Mutations in an antibody Fv directed at a 6-phosphogluconate dehydrogenase domain

The site posed a problem of mixed charge. Glutamates lay beside lysine and arginine on its helices, so a binder side chain that approached an opposite charge risked meeting a like one. Nearby were a few nonpolar side chains and glycine-containing loops with backbone available for hydrogen bonding. The target was a 6-phosphogluconate dehydrogenase NADP-binding domain-containing protein from flowering plants (Mesangiospermae). Binding was never measured, and all structures and outcomes described here were computed predictions.

Target sequence: MAVTRIGLAGLAVMGQNLALNIAEKGFPISVYNRTTSKVDETVQRAKVEGNLPVYGFHDPASFVNSIQKPRVVIMLVKAGAPVDQTIGNSCSTLGAG

Starting Fv: VH: EVQLVESGGGLVQPGGSLRLSCAASGYTYKIPNINWVRQAPGKGLEWVGRINMFNGDTQYSGKFKGRFTISADTSKNTAYLQMNSLRAEDTAVYYCARIIISEDEAEGVWGQGTLVTVSS VL: DIQMTQSPSSLSASVGDRVTITCRSSQSILTSYGTNYLEWYQQKPGKAPKLLIYKASNLQSGVPSRFSGSGSGTDFTLTISSLQPEDFATYYCFQRSVDSYTFGQGTKVEIK

Here is the predicted structure of the unmutated complex.
Amino acid sequence: MAVTRIGLAGLAVMGQNLALNIAEKGFPISVYNRTTSKVDETVQRAKVEGNLPVYGFHDPASFVNSIQKPRVVIMLVKAGAPVDQTIGNSCSTLGAG
Amino acid sequence: EVQLVESGGGLVQPGGSLRLSCAASGYTYKIPNINWVRQAPGKGLEWVGRINMFNGDTQYSGKFKGRFTISADTSKNTAYLQMNSLRAEDTAVYYCARIIISEDEAEGVWGQGTLVTVSS
Amino acid sequence: DIQMTQSPSSLSASVGDRVTITCRSSQSILTSYGTNYLEWYQQKPGKAPKLLIYKASNLQSGVPSRFSGSGSGTDFTLTISSLQPEDFATYYCFQRSVDSYTFGQGTKVEIK
């Protein structure tokens, strides 16, 4: 079910902080990371900080499907990875690399 | 800048009800959370609860769950504290606050407080 | 709810003294990712509280460097390295967790 307009993939320190900053400004955001413990950590940060609208996903398909079309995803991962291809096929992407 | 203004305080008899309002202004985007904090005369700060302004999710101190209800009108950027079955012990200044601020922002934002007096 | 107990409840000190206030939680507030959501607030009579320290040890912008915070898990400390006349106030610790937020009962700091 699509619950957000924006996604973010790549939840190293910068990615987590950016996702929380976006949510803090009132924009619900879907988040994904290959290492799923980083997704859980990000969601827990959001919960402690007042249940900010951060929605975590453990696989690329559910992540993409959570984002309303036309989908926009911020990518903080290396381009061309298999996760990127799933996301790239279904989303417009923005990223640092 | 974000400003928070409480209103609705006043004198009420024991057993009565009162609804407080917390209006937020100063930004073009919505504030994610509003907290209610109270302080009885001469006493310490006491967290009452919070509301997530996006989805209406609430969290309460166990002390107040059941008698106090927090709600919001997100179109007006306003939170409410509905207080029922009031007791003399509920006499306090009630603050609303945006408690958490990211490292990049100024200190948290607190309203001026509104006094609720519960007395026969 | 997690209880937060401050010690002492009040203290008297002279300008220039080093002041230490402790806060103890009824259970660990250290998250699995290594963060303690523990704040210190200063409140003067008739005023709303002012944030001094967040995440146990980070100094809020605009707060003098004589204030510092330390601790992890269950035991936390606010230190004022050289007390100034404007530091007369009541100080509160405040924890945030998934289930609830809690203030300590407060510590009143007075000049001798």

Binder residues are marked HC (heavy chain) or LC (light chain), and unmarked residues belong to the target. Numbering runs sequentially along each chain and follows no antibody scheme.

In the starting complex, LC Y33 lay against target E41, Q44 and R45, while LC Y37 and LC V98 met V48 and K47, respectively. HC N33, HC R50, HC N52 and LC Y101 formed hydrogen bonds to the backbone between V48 and N51. HC R98 formed a salt bridge with E24, and HC E105 did so with K25. Each mutant was built on and compared with the template, meaning the best design up to that point.

(1) The predicted effect of LC Y33->R on binding was unfavorable. In CDR-L1, the tyrosine had rested against E41, Q44 and R45. The arginine instead contacted L20 and formed salt bridges with E24 and E49, with the Fv in a different pose. The new ion pairs apparently did not compensate for giving up the original fit of the ring against the helix. The starting design remained the template.

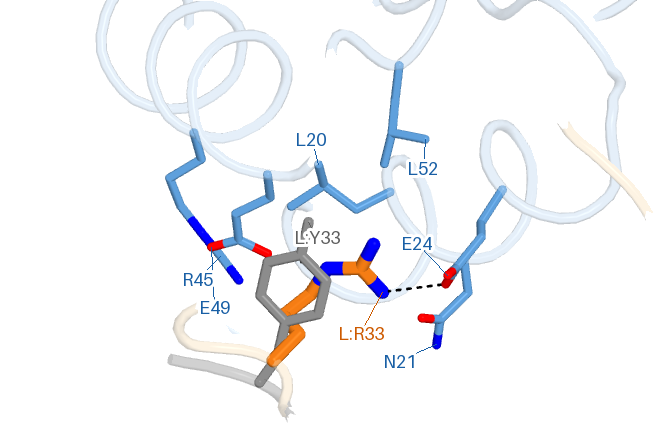
LC Y33->R with the earlier binder superimposed on the new pose, showing the old side chain in gray, the new one in orange, and target L20, N21, E24, R45, E49 and L52 in blue. Throughout, dashed lines are the polar contacts of just the one model drawn; the text goes by what most predictions agree on, which may be fewer bonds.

(2) In terms of predicted binding, LC Y33->V was a large step backward from the template. The mutant could not be placed reliably on the target, so no contacts could be assigned to the valine. A short, branched side chain probably could not cover E41, Q44 and R45 as tyrosine had. Together with the arginine result, this suggested a preference for a broad aromatic face, and the tyrosine was kept.

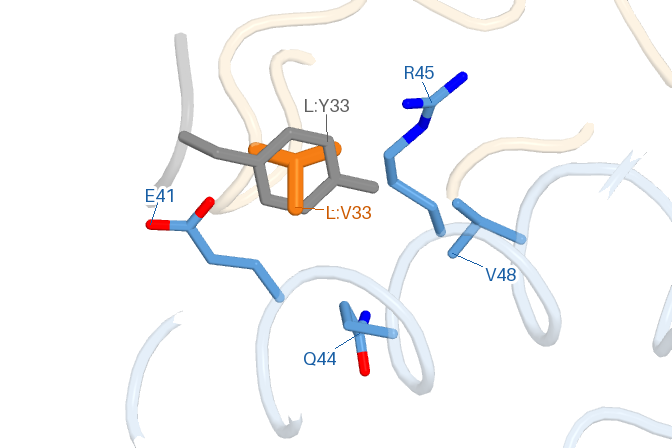
LC Y33->V, shown with target E41, Q44, R45 and V48.

(3) With HC E105->D/LC V98->T, the Fv was predicted to bind far more loosely than the template. HC E105 in CDR-H3 had paired with K25 while lying near the like charge of E24, and LC V98 in CDR-L3 had touched K47. No dependable pose emerged for the mutant. Aspartate shortened the reach of the acid and threonine replaced a methyl group with a hydroxyl, but the loss could not be assigned to either mutation alone. Both were discarded.

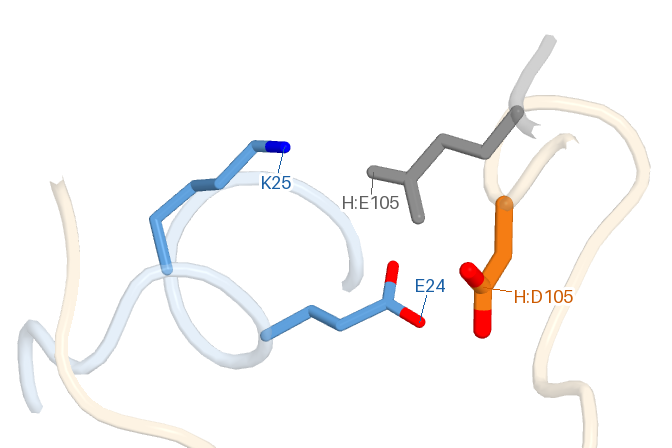
HC E105->D, with the mutant superimposed on the earlier pose beside target E24 and K25.

(4) The computed effect of HC G108->T on binding was favorable. Neither residue at this CDR-H3 position made a persistent contact with the target. Elsewhere, HC I100 gained packing against E24 and L52, HC R50 shifted its packing from G50 to N51, and HC D57 lost a hydrogen bond to N51. Threonine restricts the backbone much more than glycine does, so it may have acted by shaping the loop. This mutant became the template.

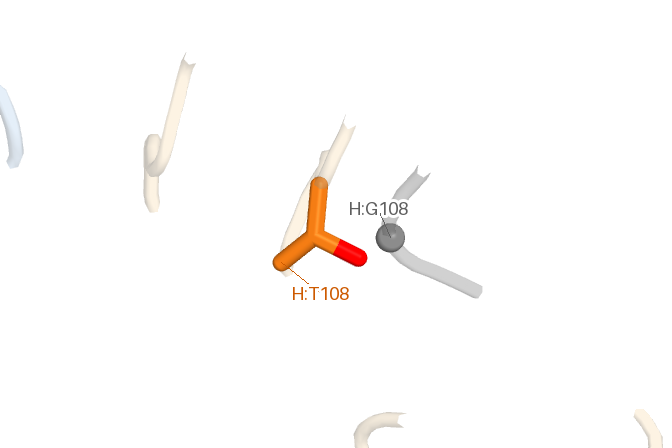
HC G108->T, with no target residue near enough to be drawn.

(5) In terms of modelled binding, HC N55->D was an improvement over the template. The asparagine in CDR-H2 had only grazed target Y55, whereas the aspartate formed a hydrogen bond with it and lay against M1. HC I100 lost its contact with L52. A carboxylate is a strong acceptor for a tyrosine hydroxyl, which plausibly explained a gain with almost no change in size. The mutation was carried forward together with HC T108.

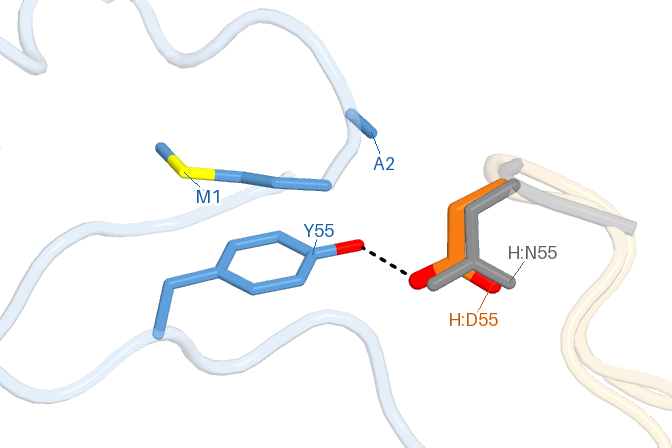
HC N55->D, shown with target M1, A2 and Y55.

(6) The LC S97->T mutant was expected to bind on par with the template. Serine and threonine at this CDR-L3 position both made only marginal contact with V48, although the neighboring LC V98 gained packing on that residue. The added methyl group seemed to find little target surface to cover, and the mutation was not retained.

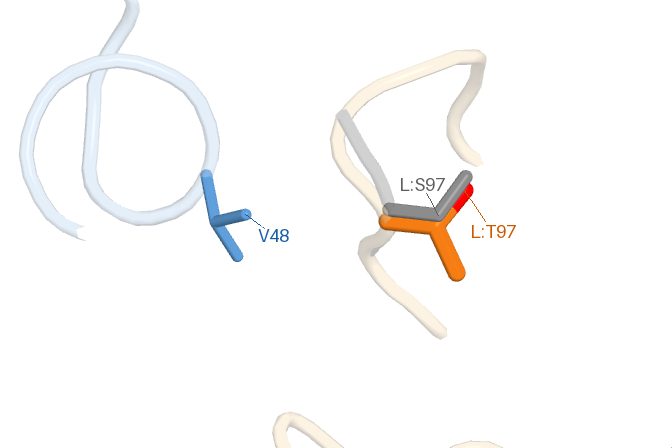
LC S97->T, shown with target V48.

(7) The predicted effect of HC Y29->W on binding was essentially null. The tyrosine in CDR-H1 had lain against K25, and the tryptophan lay against F27 instead. The larger ring thus changed partners without evident benefit, and the template kept its tyrosine.

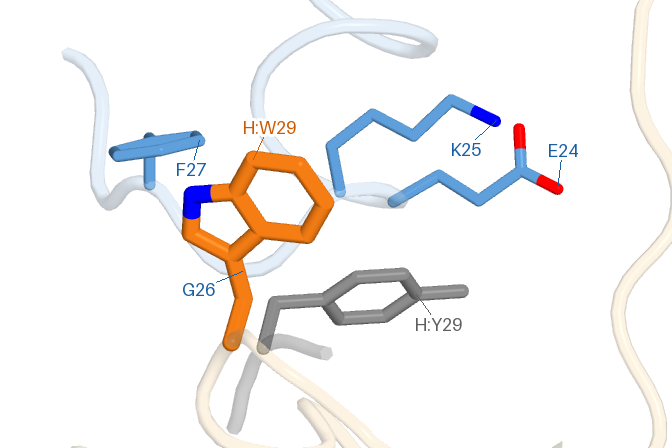
HC Y29->W, shown with target E24, K25, G26 and F27.

(8) For computed binding, HC R98->K was neither a gain nor a loss relative to the template. The arginine, at the base of CDR-H3, was by this stage hydrogen-bonded to the backbone of E24. Lysine preserved the positive charge but held no consistent contact with the target. That hydrogen bond therefore appeared to contribute little. The template was unchanged.

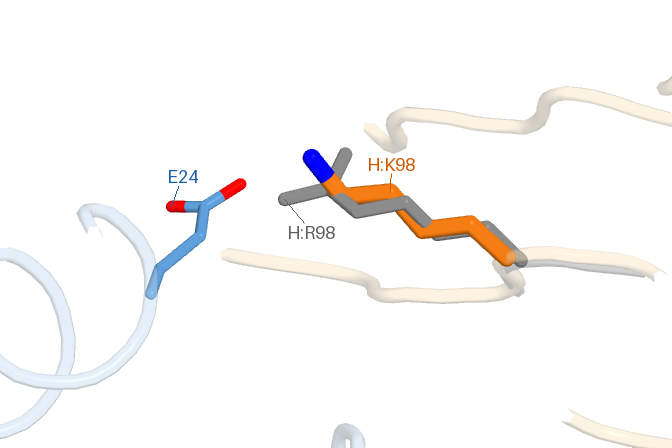
HC R98->K, shown with target E24.

(9) With HC E107->K, the Fv was predicted to bind about as tightly as the template. The glutamate in CDR-H3 had been close to the like charge of E24. Lysine packed against E24 and formed a salt bridge with it, but also came near the positive K25, and HC R98 lost its hydrogen bond to the E24 backbone. Reversing the charge beside this acid and base probably produced offsetting effects, and the mutation was not adopted.

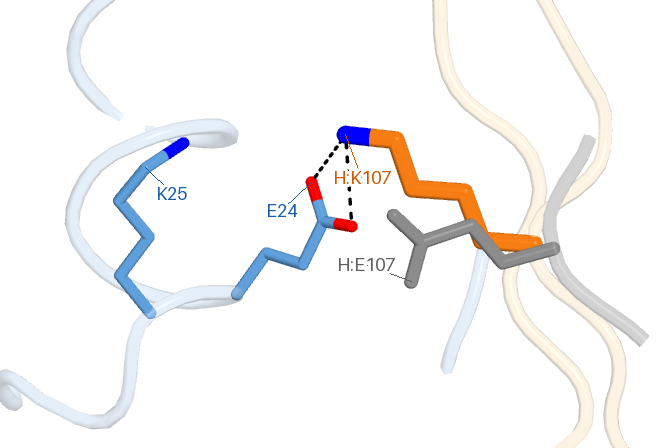
HC E107->K, shown with target E24 and K25.

(10) The modelled effect of HC Y29->R on binding was negligible. In place of the tyrosine's contact with K25, the arginine formed a hydrogen bond to the backbone of G26 and rested on F27. This CDR-H1 position thus seemed not to need a ring, in contrast to LC Y33, but the new contacts brought no net advantage. The template stayed as it was.

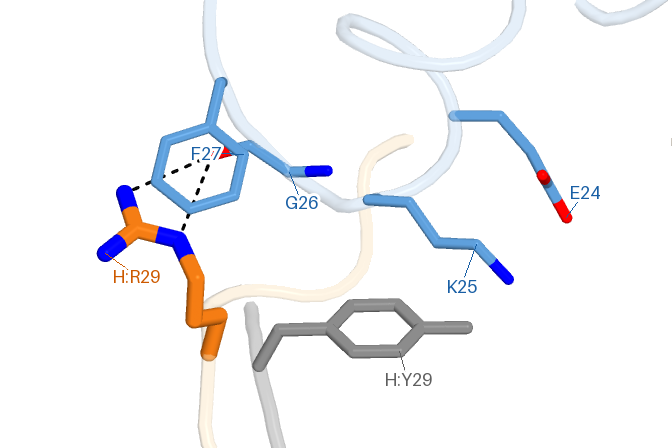
HC Y29->R, shown with target E24, K25, G26 and F27.

(11) In terms of predicted binding, LC Y101->R was neither ahead of nor behind the template. The hydrogen bond from this CDR-L3 position moved from the backbone of V48 to that of K47. HC R50 lost its own bond to the K47 backbone and lay near that lysine's like charge, while LC R96 lost a bond to the backbone of E49. These contacts looked poorer on balance and did not explain the even outcome. The mutation was dropped.

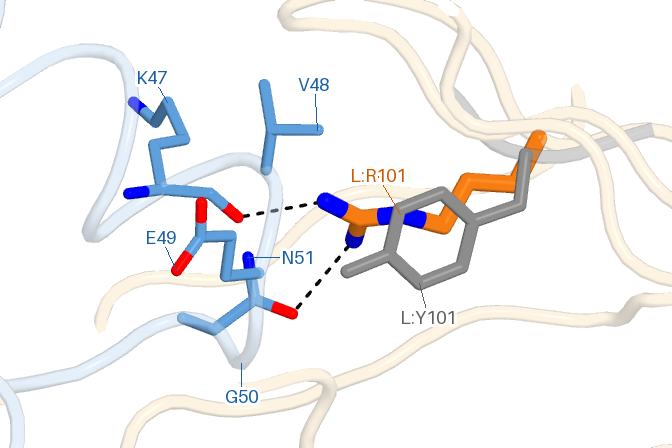
LC Y101->R, shown with target K47, V48, E49, G50 and N51.

(12) The HC R50->Y mutant was expected to bind much like the template. In CDR-H2, tyrosine maintained the arginine's packing against N51 but not its hydrogen bond to the K47 backbone. LC Y101 took up a bond to that backbone, HC D57 formed a salt bridge with K47, and HC P32 gained contact with P53. The surrounding residues may have made up for what was lost. Arginine remained in the template.

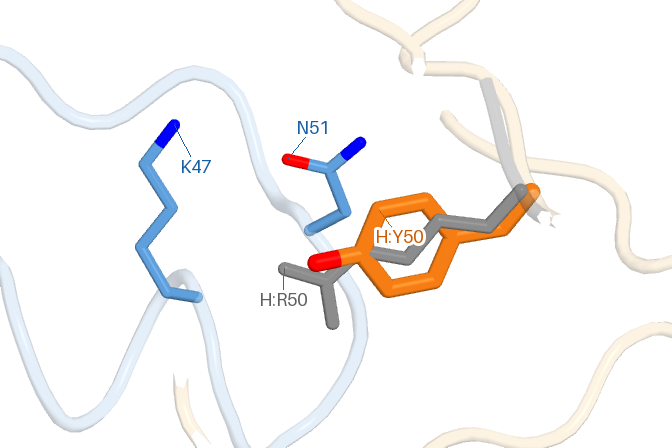
HC R50->Y, shown with target K47 and N51.

(13) HC R50->N had no appreciable computed effect on binding. The asparagine touched N51 and formed a hydrogen bond with it, giving up the bond to the K47 backbone. As in the tyrosine mutant, HC D57 paired with K47 and LC Y101 bonded to its backbone, and here LC Y101 also packed against V48. A positive charge at HC position 50 therefore appeared dispensable, although removing it gave no gain. The template was retained.

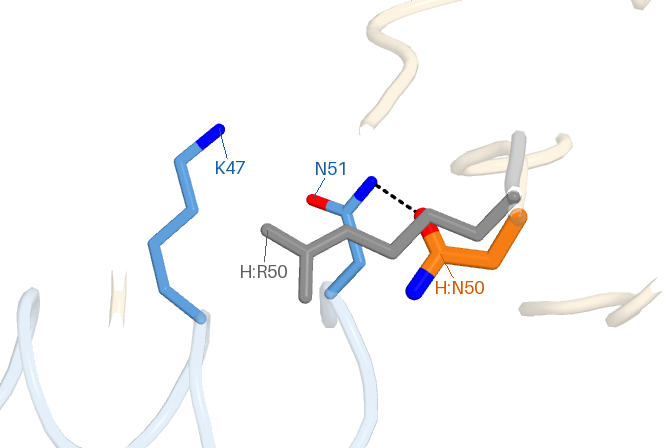
HC R50->N, shown with target K47 and N51.

(14) In terms of modelled binding, HC D57->H/LC T31->N was a major setback from the template. HC D57 in CDR-H2 had only brushed N51, and LC T31 in CDR-L1 had only brushed Q44, yet the mutant could not be positioned with confidence. Such slight contacts did not account for so large an effect. Histidine removed an acid that had paired with K47 in other mutants, but altered loop shape from either mutation was also possible. Neither was kept.

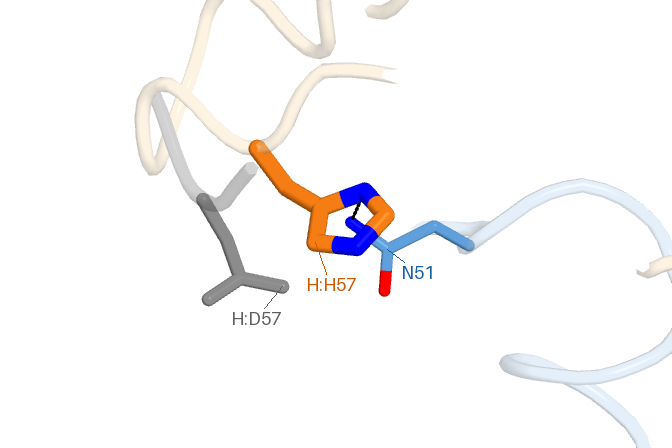
HC D57->H, shown with target N51.

(15) With HC Y29->F, predicted binding was level with that of the template. Without the hydroxyl, the CDR-H1 ring contacted F27 instead of K25, and HC D57 gained a salt bridge with K47. Tryptophan, arginine and phenylalanine had all reached F27 without changing the outcome, which suggested a tolerant position. Tyrosine was again retained.

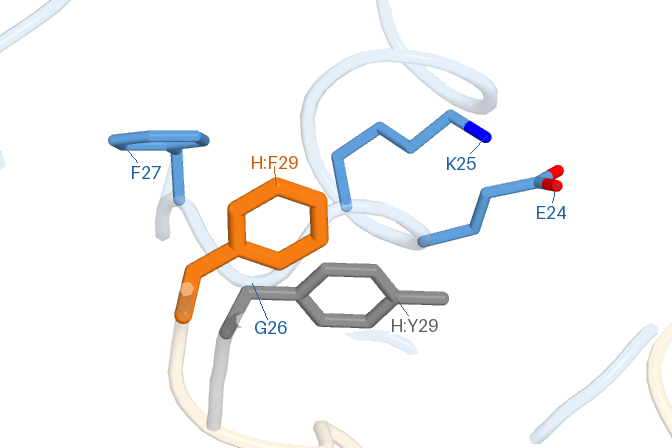
HC Y29->F, shown with target E24, K25, G26 and F27.

(16) The predicted effect of HC I34->M/HC I99->L on binding was favorable. HC position 34 in CDR-H1 had no lasting target contact before or after, and HC position 99 in CDR-H3 stayed at the margin of E49 and G50. Elsewhere, HC P32 gained contact with P53, HC N52 moved its hydrogen bond from the N51 backbone to Y55, and HC D57 paired with K47. HC R50 and HC R98 lost their bonds to the backbone of K47 and E24, respectively. Replacing the beta-branched isoleucines may have adjusted packing beneath the loops, although the individual contributions were not separated. Both mutations entered the template.

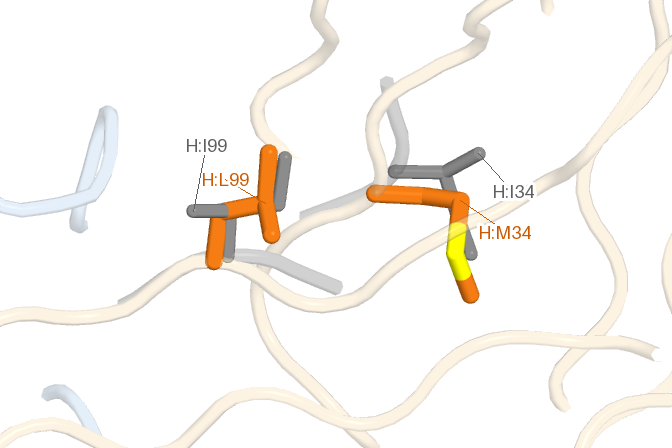
HC I34->M/HC I99->L, with no target residue near enough to be drawn.

(17) For computed binding, HC R50->L/HC F54->H was a step backward from the template. Both mutations lay in CDR-H2. Leucine preserved the packing against N51, while histidine kept the phenylalanine's contacts with P28 and P53 but touched Y55 in place of G26. HC N52 lost its hydrogen bond to Y55, and HC D55 lost its packing against M1 and A2. The earlier tolerance at HC position 50 pointed toward the more polar ring as the cause, but leucine was never tested alone. The pair was rejected.

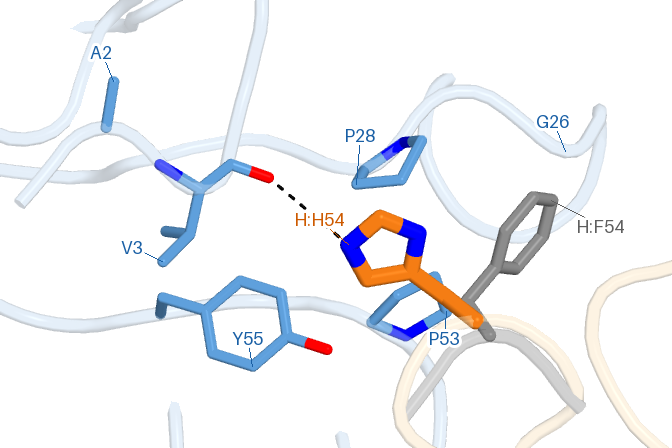
HC F54->H, shown with target A2, V3, G26, P28, P53 and Y55.

(18) The HC S102->L mutant was predicted to bind about as well as the template. The serine in CDR-H3 had made no stable contact, whereas leucine reached E24. HC N52 meanwhile lost its hydrogen bond to Y55. Nonpolar contact with a charged residue may have been worth little, or may have been offset by that loss. The mutation was not carried forward.

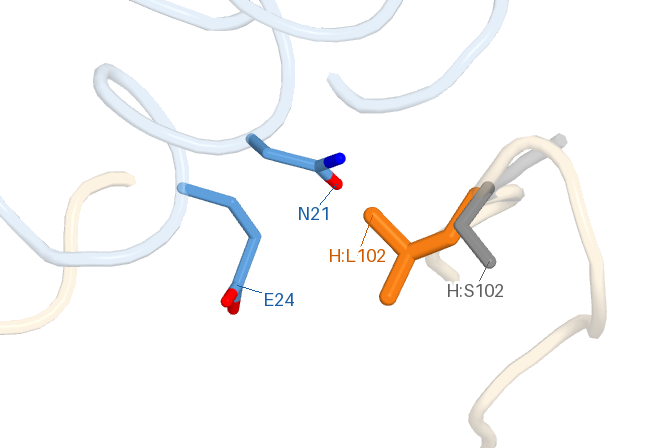
HC S102->L, shown with target N21 and E24.

The best design overall was mutant 16, which carried HC I34->M/HC N55->D/HC I99->L/HC G108->T and an unaltered LC. It was predicted to bind far better than the starting Fv, and its interface was modelled with confidence.

Final Fv: VH: EVQLVESGGGLVQPGGSLRLSCAASGYTYKIPNMNWVRQAPGKGLEWVGRINMFDGDTQYSGKFKGRFTISADTSKNTAYLQMNSLRAEDTAVYYCARLIISEDEAETVWGQGTLVTVSS VL: DIQMTQSPSSLSASVGDRVTITCRSSQSILTSYGTNYLEWYQQKPGKAPKLLIYKASNLQSGVPSRFSGSGSGTDFTLTISSLQPEDFATYYCFQRSVDSYTFGQGTKVEIK

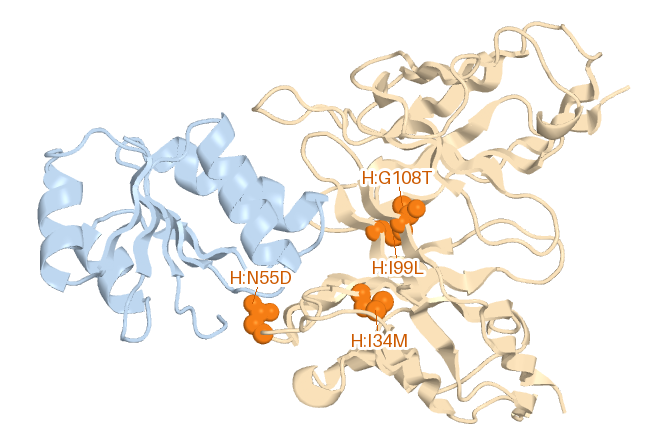
The whole final complex, with the target in pale blue, the binder in pale orange, and the side chains that differ from the start as orange spheres.

The predictions favored a binder with aromatic side chains on separate patches of the target: LC Y33 against E41, Q44 and R45, and, less certainly, HC F54 against G26, P28 and P53. They also favored acids in CDR-H2, where HC D55 formed a hydrogen bond with Y55 and HC D57 paired with K47, although only the former was isolated by a single mutation. In the final model, the target backbone from V48 to G50 was held by hydrogen bonds from HC N33, LC R96, LC Y101 and the backbone of HC I101, while LC Y37 covered V48 and bonded to E49. Positions with little or no target contact mattered as well, with threonine preferred at HC 108, and methionine and leucine preferred as a pair at HC 34 and HC 99.

The predictions disfavored arginine or valine in place of LC Y33, along with the paired mutations at HC E105/LC V98, HC D57/LC T31 and HC R50/HC F54. HC position 29 accepted aromatic or basic side chains, and HC position 50 accepted tyrosine or asparagine, without benefit. Adding a salt bridge or a nonpolar contact at E24, next to the opposite charge of K25, likewise brought no predicted gain.